Fitting a minibinder to a DjlA N-terminal domain-containing protein

A site that mixes greasy side chains with hydroxyl groups and charges poses two problems at once: a binder must cover the nonpolar surface closely, and it must compensate any polar group that it cuts off from water. The site here, mostly helical, lay on a co-chaperone DjlA N-terminal domain-containing protein from a Halobacteriovoraceae bacterium.

Target sequence: MMSVLNFFKNITYSPEVKKYSQLYDQLAKEHPNVDEKNLVLASCISGLLARVAYVDFHLSEDEVDKITQLIADWDFHADFDAKIIAELATDHIKEMAGLENHLYVYPLKEFLTKDQRYSILQSLFLVAASDGNVEAVESEEIRIIAKGLELSNQHFVVARSEVAKYLKALRN

The binder began as a 64-residue protein with three helices: MISEKNKELLESLAKELKEIKESGPPEHDFSMFLIVIIMAAITRKAGSKEAADLFVKLMEEVKQ

The two are predicted to dock like this:
């Protein structure tokens, strides 16, 4: 079994570990029975998504509570805890904004397959483009993330093109 | 306010999530996680009651 301490022993940079540890520590305190690897992965994926979706959140507390409850009731199989997913997807995503990209990418490149990392790249474009065209700032941030996930420039270009084609096929 | 593009995107993702859930094997857990968190991120980025209501409606339909 892998622990957060063993995970950080394999990473040689230290100034950003405190920010990552604070986020992980908060989630681990709220969910003490969750497998550490899944908690690290879920928090890192949510952190990357938050960086491309970090506009002001205007939903009421009642709307957020309803979304959270529905996600928490969702029946996931063994790899991820639905309550953590619900909290990361709704309640915690605003609090994750502003963290450094390299803090989130290192665990993902260590634990995920190339296909899974590519799926994350597609997801970043999908979220960034959901309210219109991808802004130049968002595209550059996604490019940096793709490099940190050890994906090639060709993966970046193809993912951007595929997402753009998918969104163009939808009704405006 | 929710754009027509966001509405169709959320509906398409919910359809894909339902198809994965119904096919059943545990190897799809990563895909299901990713779709749910993408839908939530899109809903939060839109930031409207209409987006939240649609998300709730779609998740209820997938659960059933």
């Amino acid at each position: 079994m892998m622990s957060v301490l063993n995970f950080f022993k394999n990473i040689t940079y230290s100034p950003e570990v405190k920010k990552y540890s604070q986020l992980y520590d908060q989630l681990a305190k709220e969910h003490p029975n969750v497998d550490e690897k899944n908690l690290v992965l879920a928090s890192c994926i949510s952190g990357l998504l938050a960086r491309v979706a970090y506009v002001d959140f205007h939903l009421s507390e009642d709307e957020v509570d309803k979304i959270t409850q529905l996600i928490a009731d969702w029946d996931f199989h063994a790899d991820f805890d639905a309550k953590i997913i619900a909290e990361l997807a709704t309640d915690h995503i605003k609090e994750m904004a502003g963290l450094e990209n390299h803090l989130y990418v290192y665990p993902l490149k260590e634990f995920l397959t190339k296909d899974q990392r590519y799926s994350i790249l597609q997801s970043l474009f999908l979220v960034a483009a959901s309210d219109g065209n991808v802004e130049a700032v968002e595209s550059e941030e996604i490019r940096i993330i793709a490099k940190g996930l050890e994906l090639s420039n060709q993966h970046f270009v193809v993912a951007r093109s595929e997402v753009a084609k998918y969104l163009k096929a939808l009704r405006n | 306010m929710i754009s027509e593009k966001n509405k169709e995107l959320l509906e398409s993702l919910a359809k894909e999530l339902k198809e994965i859930k119904e096919s059943g094997p545990p190897e799809h857990d990563f895909s299901m996680f990713l779709i749910v968190i993408i839908m939530a991120a899109i809903t939060r980025k839109a930031g409207s009651k209409e987006a939240a209501d649609l998300f709730v409606k779609l998740m209820e339909e997938v659960k059933q």

Each design was made from the best one so far, called the parent. All structures and binding effects described here were computational predictions, not measurements.

1. When Phe30Leu and Ile42Ala were introduced into the starting design, predicted binding weakened, and neither was kept. The binder's Phe30 had nestled among target Ile45, Phe80, Leu112, Gln116 and Ile120, while its Ile42, also in helix 2, had rested on target Val127 and Ser130. Both smaller replacements only grazed the target. Lost nonpolar packing was the likely cause, although the two changes could not be separated.

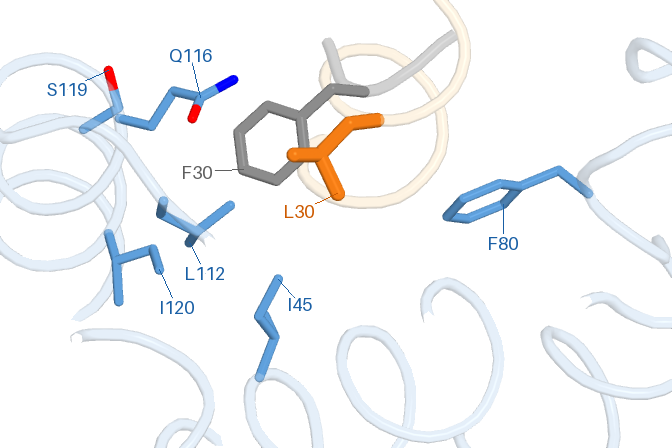
Phe30Leu, with the old side chain in gray, the new one in orange, and target residues including Ile45, Phe80 and Leu112 in blue. These views use one predicted model apiece and draw its polar contacts as dashes; a bond that most other predictions lack is treated as absent in the text.

2. In the computational screen, Asn6Asp, Phe33Pro and Phe55Met were predicted to weaken binding greatly, and the parent stayed. Binder Pro33 gained target Phe76 but lost the ring's contacts with target Ala42 and Ile45. Binder Met55 lost target Ile71, while binder Asp6 settled against target Ser130. Proline lacks the amide hydrogen that a helix uses, so it may also have distorted helix 2.

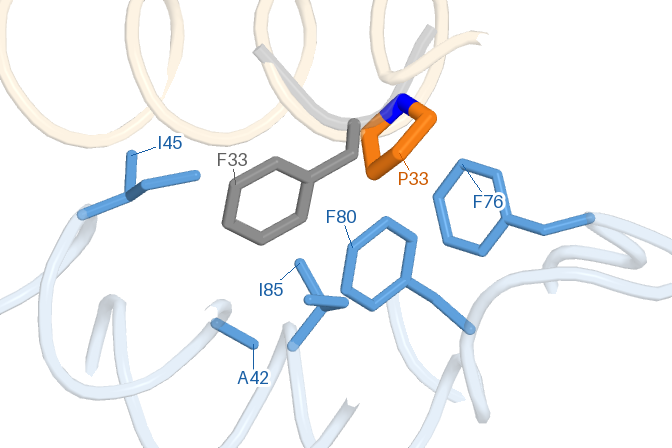
Phe33Pro among target Ala42, Ile45, Phe76, Phe80 and Ile85.

3. Leu13Pro and Glu60Lys likely made a far looser binder than the parent and were discarded. Binder Leu13 had touched target Leu126, and binder Glu60 had lain against target Leu70. The variant could not be placed reliably on the target, so its contacts were unknown. A proline in the middle of helix 1 was a plausible cause.

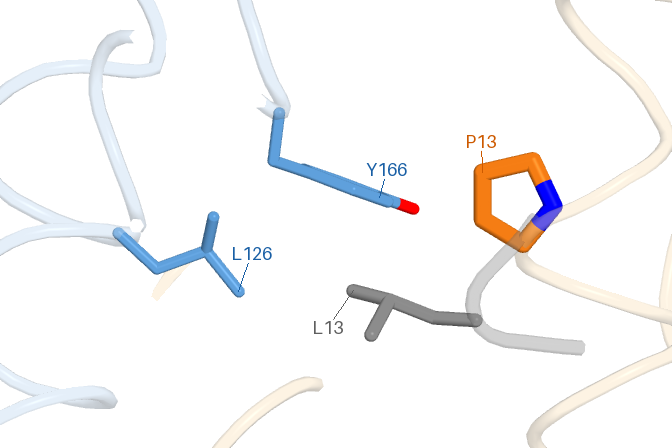
Leu13Pro, overlaid on the parent's pose, near target Leu126 and Tyr166.

4. With Leu9Pro, Ala40Ser and Val62Thr in the parent, computed binding fell sharply, and all were dropped. Binder Leu9 had sat among target Leu126, Ser130, Tyr166, Leu167 and Leu170; binder Ala40 and Val62 had met target Ala89 and Trp74, respectively. No dependable complex emerged. Proline may have both emptied a hydrophobic patch and bent helix 1, though the polar replacements could have contributed.

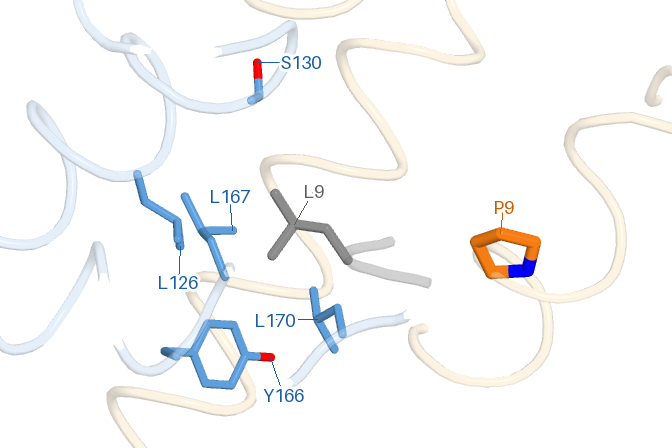
Leu9Pro, overlaid on the parent's pose, beside target Leu126, Tyr166, Leu167 and Leu170.

5. Leu13Tyr and Ile37Tyr were predicted to weaken binding severely and were rejected. In the parent, Leu13 had contacted target Leu126, and the binder's Ile37 had fitted against target Ser46, Leu49 and Ala89. The variant's position was too uncertain to interpret. Tyrosine brings a large ring and a hydroxyl that needs a partner, which either location may have been unable to accommodate.

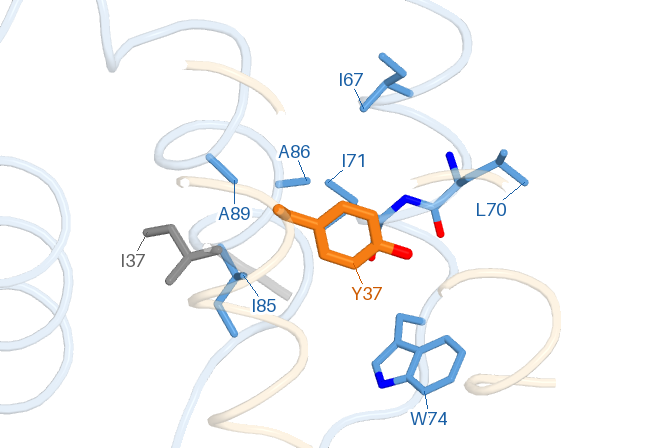
Ile37Tyr, overlaid on the parent's pose, with target Ile67, Ile71, Trp74, Ile85 and Ala89.

6. Glu8Phe and Arg44Met likely made the binder neither tighter nor looser, so the parent remained. Binder Phe8 still touched target Leu170 but lost the hydrogen bond to the backbone of target Arg171. Binder Met44 stayed against target Phe57 and Thr90, giving up a hydrogen bond to the latter's backbone while removing a positive charge near target Lys94. Gains and losses may have cancelled.

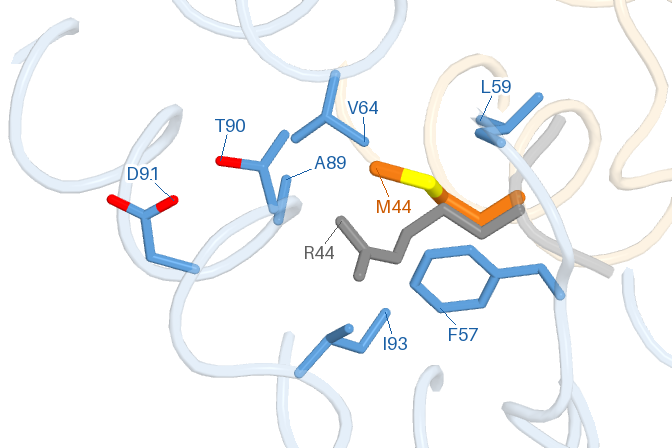
Arg44Met beside target Phe57, Thr90 and Ile93.

7. When Lys5Asn and Lys49Tyr were introduced, predicted binding became much weaker, and the pair was set aside. Binder Lys5 had only brushed target Ser130, Leu167, Leu170 and Arg171, while binder Lys49, in helix 3, had leaned on target Glu63. Losing a positive charge beside that carboxylate may have mattered, but no reliable placement was found, and these modest contacts did not explain so large an effect.

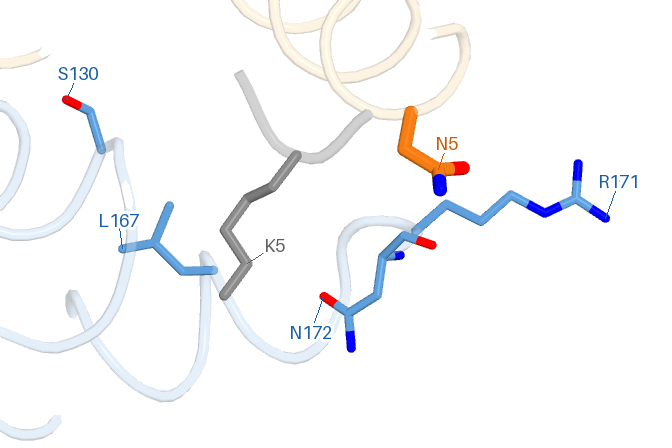
Lys5Asn, overlaid on the parent's pose, near target Ser130, Leu167 and Arg171.

8. In the screen, Asn6Arg, Ile37Leu and Arg44Ala were predicted to strengthen binding, and this design became the parent. Where binder Asn6 had scarcely reached the target, arginine formed a hydrogen bond with target Ser130 and a salt bridge with target Asp131. Binder Leu37 kept target Leu49 and traded target Ser46 and Ala89 for Ile45 and Ile85. Binder Ala44 met target Val55 and Phe57, losing the hydrogen bond to target Thr90 but also the like charge near target Lys94. Better charge matching and greasier packing may both have helped.

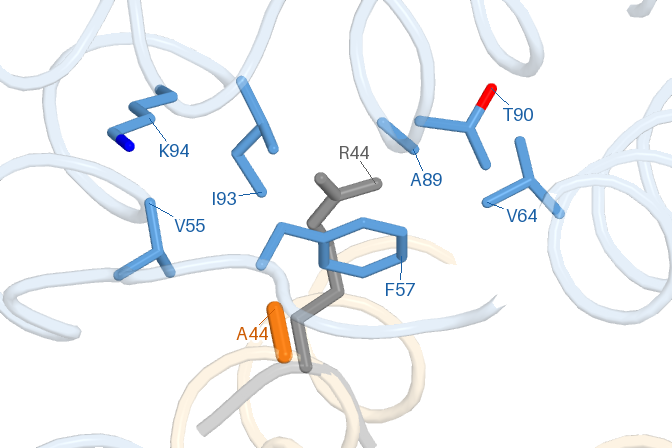
Arg44Ala with target Val55, Phe57, Thr90 and Lys94.

9. Glu8Val and Met59Leu likely made a tighter binder, and both were carried forward. Binder Val8 preserved the contact with target Leu170. In helix 3, binder Met59 had touched target Leu70 and Trp74; leucine held these and added target Ile67 and Ile71. Its branched, less flexible side chain plausibly suited that nonpolar surface, although valine's contribution was not tested separately.

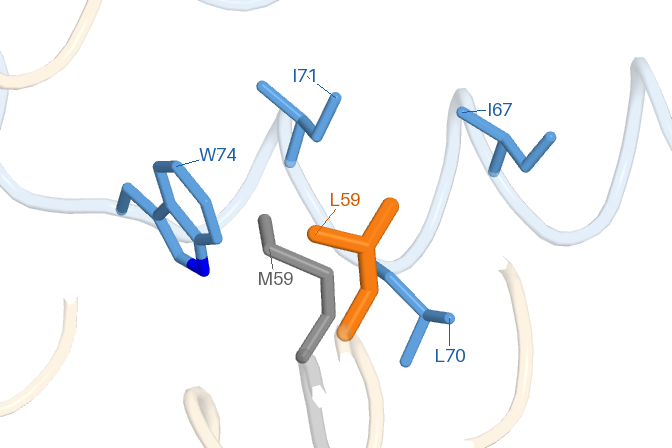
Met59Leu against target Ile67, Leu70, Ile71 and Trp74.

10. When Phe33Met and Ile38Thr were introduced, modelled binding improved, giving a new parent. Binder Met33 retained the ring's partners, target Ala42, Ile45, Phe80 and Ile85. Binder Thr38 lay against target Ser123 and Leu126, as isoleucine had, and added a hydrogen bond to the serine. Pairing a hydroxyl at the interface may have supplied the gain, as may methionine's more adaptable shape.

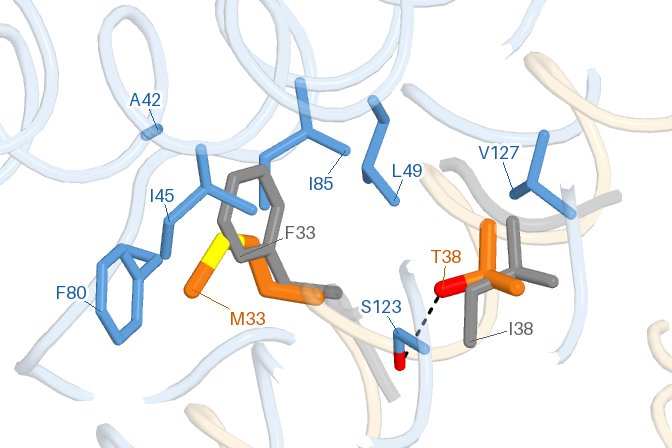
Phe33Met and Ile38Thr with target Ala42, Ile45, Phe80, Ile85 and Ser123.

11. Asp29His and Leu34His were predicted to leave binding about the same and were not adopted. Binder His29 removed a negative charge near target Asp79 and hydrogen-bonded to it, but lost the bond to the backbone of target His77. Binder His34 kept leucine's contacts with target Ser119, Ile120 and Ser123 and hydrogen-bonded to the last. The new bonds perhaps only repaid the lost one and the cost of burying polar rings.

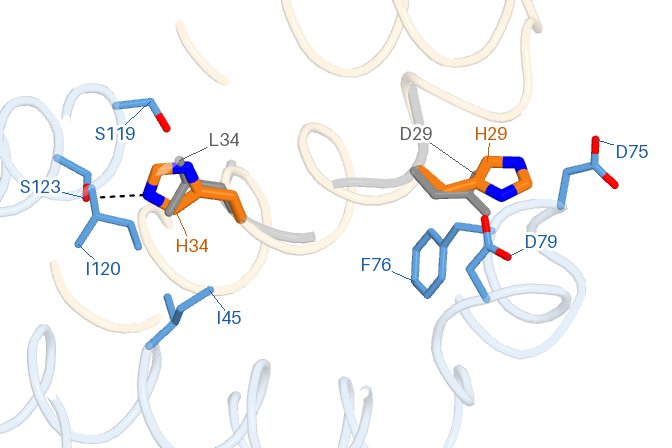
Asp29His and Leu34His near target Phe76, Asp79, Ile120 and Ser123.

12. Asp29Pro and Glu60Ala likely made the binder far looser, so the parent stood. Binder Pro29 kept target Phe80 but lost target Phe76 and the hydrogen bond to the backbone of target His77. Binder Ala60 hardly reached glutamate's partner, target Leu70. The whole binder shifted, rearranging the contacts of helix 1, which suggested that one or both original residues had helped to seat it.

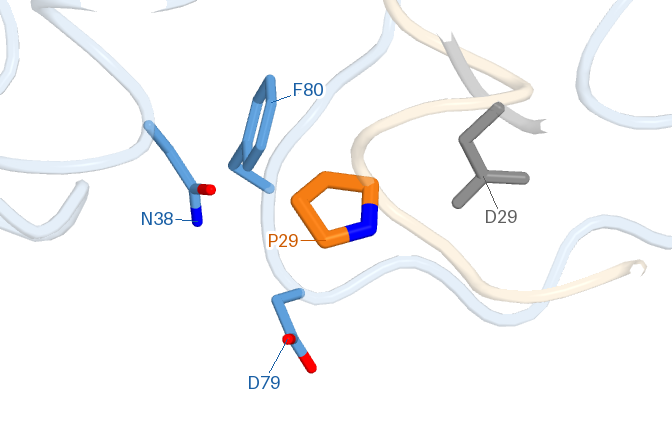
Asp29Pro, with the parent overlaid on the new pose, beside target Asn38, Asp79 and Phe80.

13. With Leu13Phe and Leu34Phe in the parent, predicted binding weakened greatly, and both were rejected. Binder Phe13 pressed on target Leu126, which leucine by then only grazed, and binder Phe34 added target Ile45 to leucine's contacts. These local gains did not explain the result. The rings may have crowded the interface, since binder Leu9 lost target Ser130 and binder Ser12 lost target Leu170.

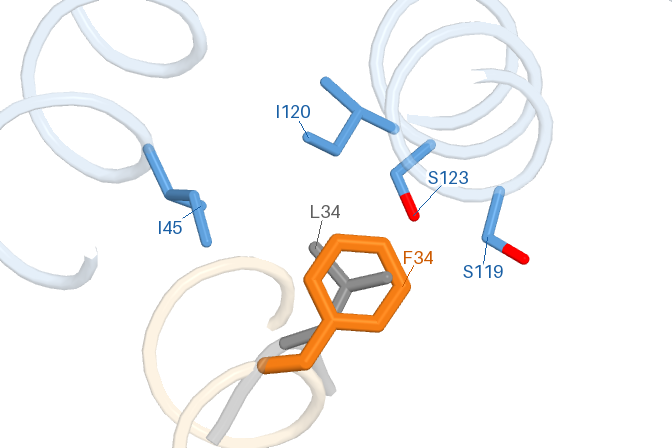
Leu34Phe among target Ile45, Ser119, Ile120 and Ser123.

14. In the screen, Met1Ser, Glu22Lys and Val62Ala were predicted to leave binding essentially unchanged, and the parent was retained. Binder positions 1 and 22 made no lasting contact with the target before or after. Shortening binder Val62 removed only a glancing touch on target Trp74, so there was probably little to lose.

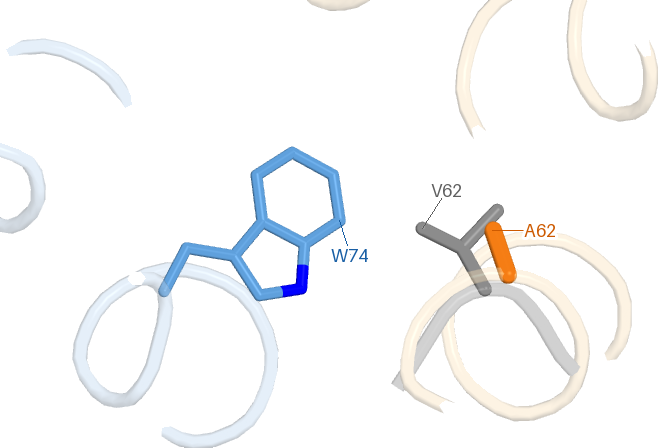
Val62Ala near target Trp74.

15. Ile2Lys, Lys21His and Glu60Lys likely made a looser binder and were not kept. Binder position 2 remained without a steady partner, and binder Lys60 rested on target Leu70 as glutamate had. Binder His21, however, lost lysine's contact with target Trp74, and binder Arg6 lost its hydrogen bonds to target Ser130. These losses along helix 1 offered a possible explanation.

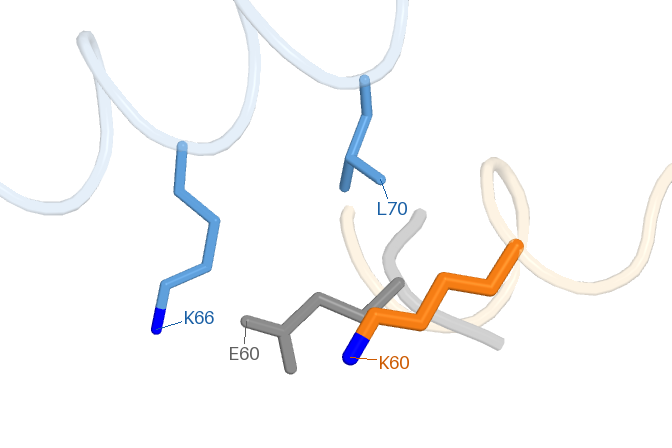
Glu60Lys beside target Lys66 and Leu70.

16. When Lys5Met and Arg6Gln were introduced, computed binding was essentially unchanged, and the parent stayed. Binder Met5 kept target Arg171 and exchanged target Asp131 for Ser130 and Leu167. Binder Gln6 kept the backbone hydrogen bond with target Ser130 but lost arginine's other bond to it and the salt bridge to target Asp131. Binder Lys45 took over that bridge, perhaps compensating.

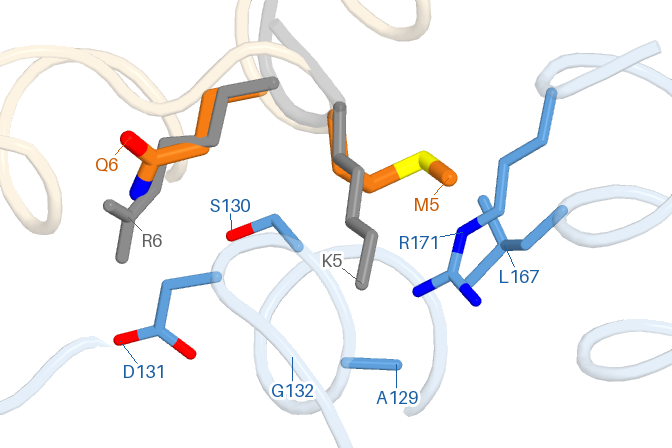
Lys5Met and Arg6Gln with target Ser130, Asp131, Leu167 and Arg171.

17. Lys5Glu and Leu17Trp were predicted to make little difference to binding, and neither was carried forward. Binder Lys5 had lain against target Asp131 and Arg171, whereas glutamate merely skimmed target Ser130 and Arg171. Binder Trp17 contacted target Trp74, just as leucine had. Both positions appeared tolerant, although opposing effects could have been hidden.

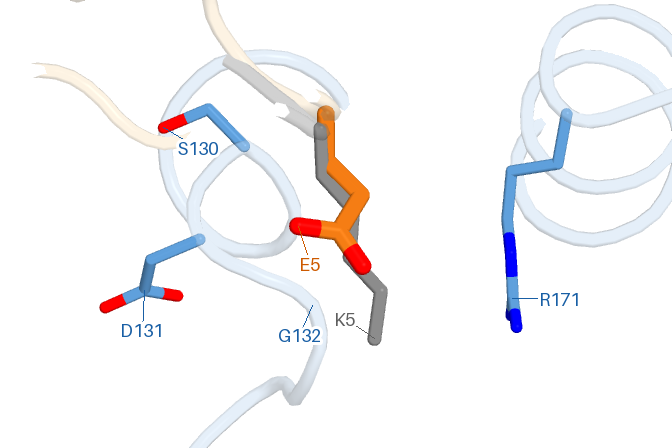
Lys5Glu near target Ser130, Asp131 and Arg171.

18. Thr38Trp and Leu59Met likely made the binder much looser, leaving the parent in place. Binder Trp38 still hydrogen-bonded to target Ser123 and also reached target Leu49, but binder Met33 lost target Ile45 and binder Leu34 lost target Ile120, as though the indole had wedged helix 2 outward. Binder Met59 kept target Trp74 while losing target Ile67, Leu70 and Ile71. Either change could have been costly.

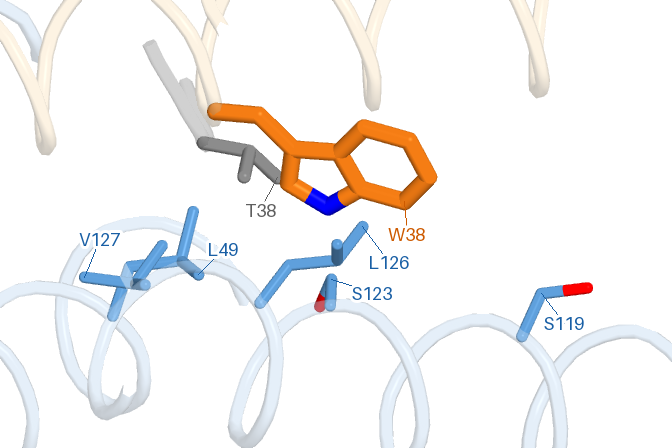
Thr38Trp among target Leu49, Ser123, Leu126 and Val127.

The best design overall was design 10, predicted to bind far better than the starting protein and with a confidently modelled interface. It carried Asn6Arg, Glu8Val, Phe33Met, Ile37Leu, Ile38Thr, Arg44Ala and Met59Leu.

Final sequence: MISEKRKVLLESLAKELKEIKESGPPEHDFSMMLIVLTMAAITAKAGSKEAADLFVKLLEEVKQ

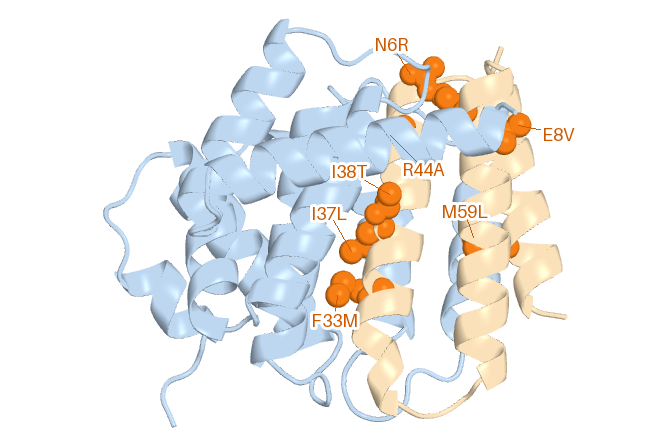
The final complex, with the target in pale blue, the binder in pale orange, and side chains that differ from the start as orange spheres.

Against this target, the predictions favored a closely fitted, largely nonpolar helix 2. Binder position 30 was well served by an aromatic ring among target Ile45, Phe80 and Leu112, and binder positions 33, 34, 37 and 42 by medium-sized side chains such as methionine, leucine and isoleucine. The favored design also placed a small hydroxyl-bearing residue at binder position 38, facing target Ser123, and a small neutral one at 44, facing target Val55 and Phe57. On the flanking helices, binder Leu9 covered target Leu167, and binder Leu59 spanned the patch from target Ile67 to Trp74. Positive charges at binder positions 6, 45, 49 and 63 answered target Asp131, Glu138, Glu63 and Asp73, respectively.

The predictions disfavored designs with proline at binder positions 9, 13, 29 or 33, large aromatic residues at 13, 34, 37 or 38, or smaller side chains at 30 and 42. Because the changes came in groups, each preference remained an inference. Taken together, they favored side chains sized to their space, with partners for the target's polar groups, over added bulk.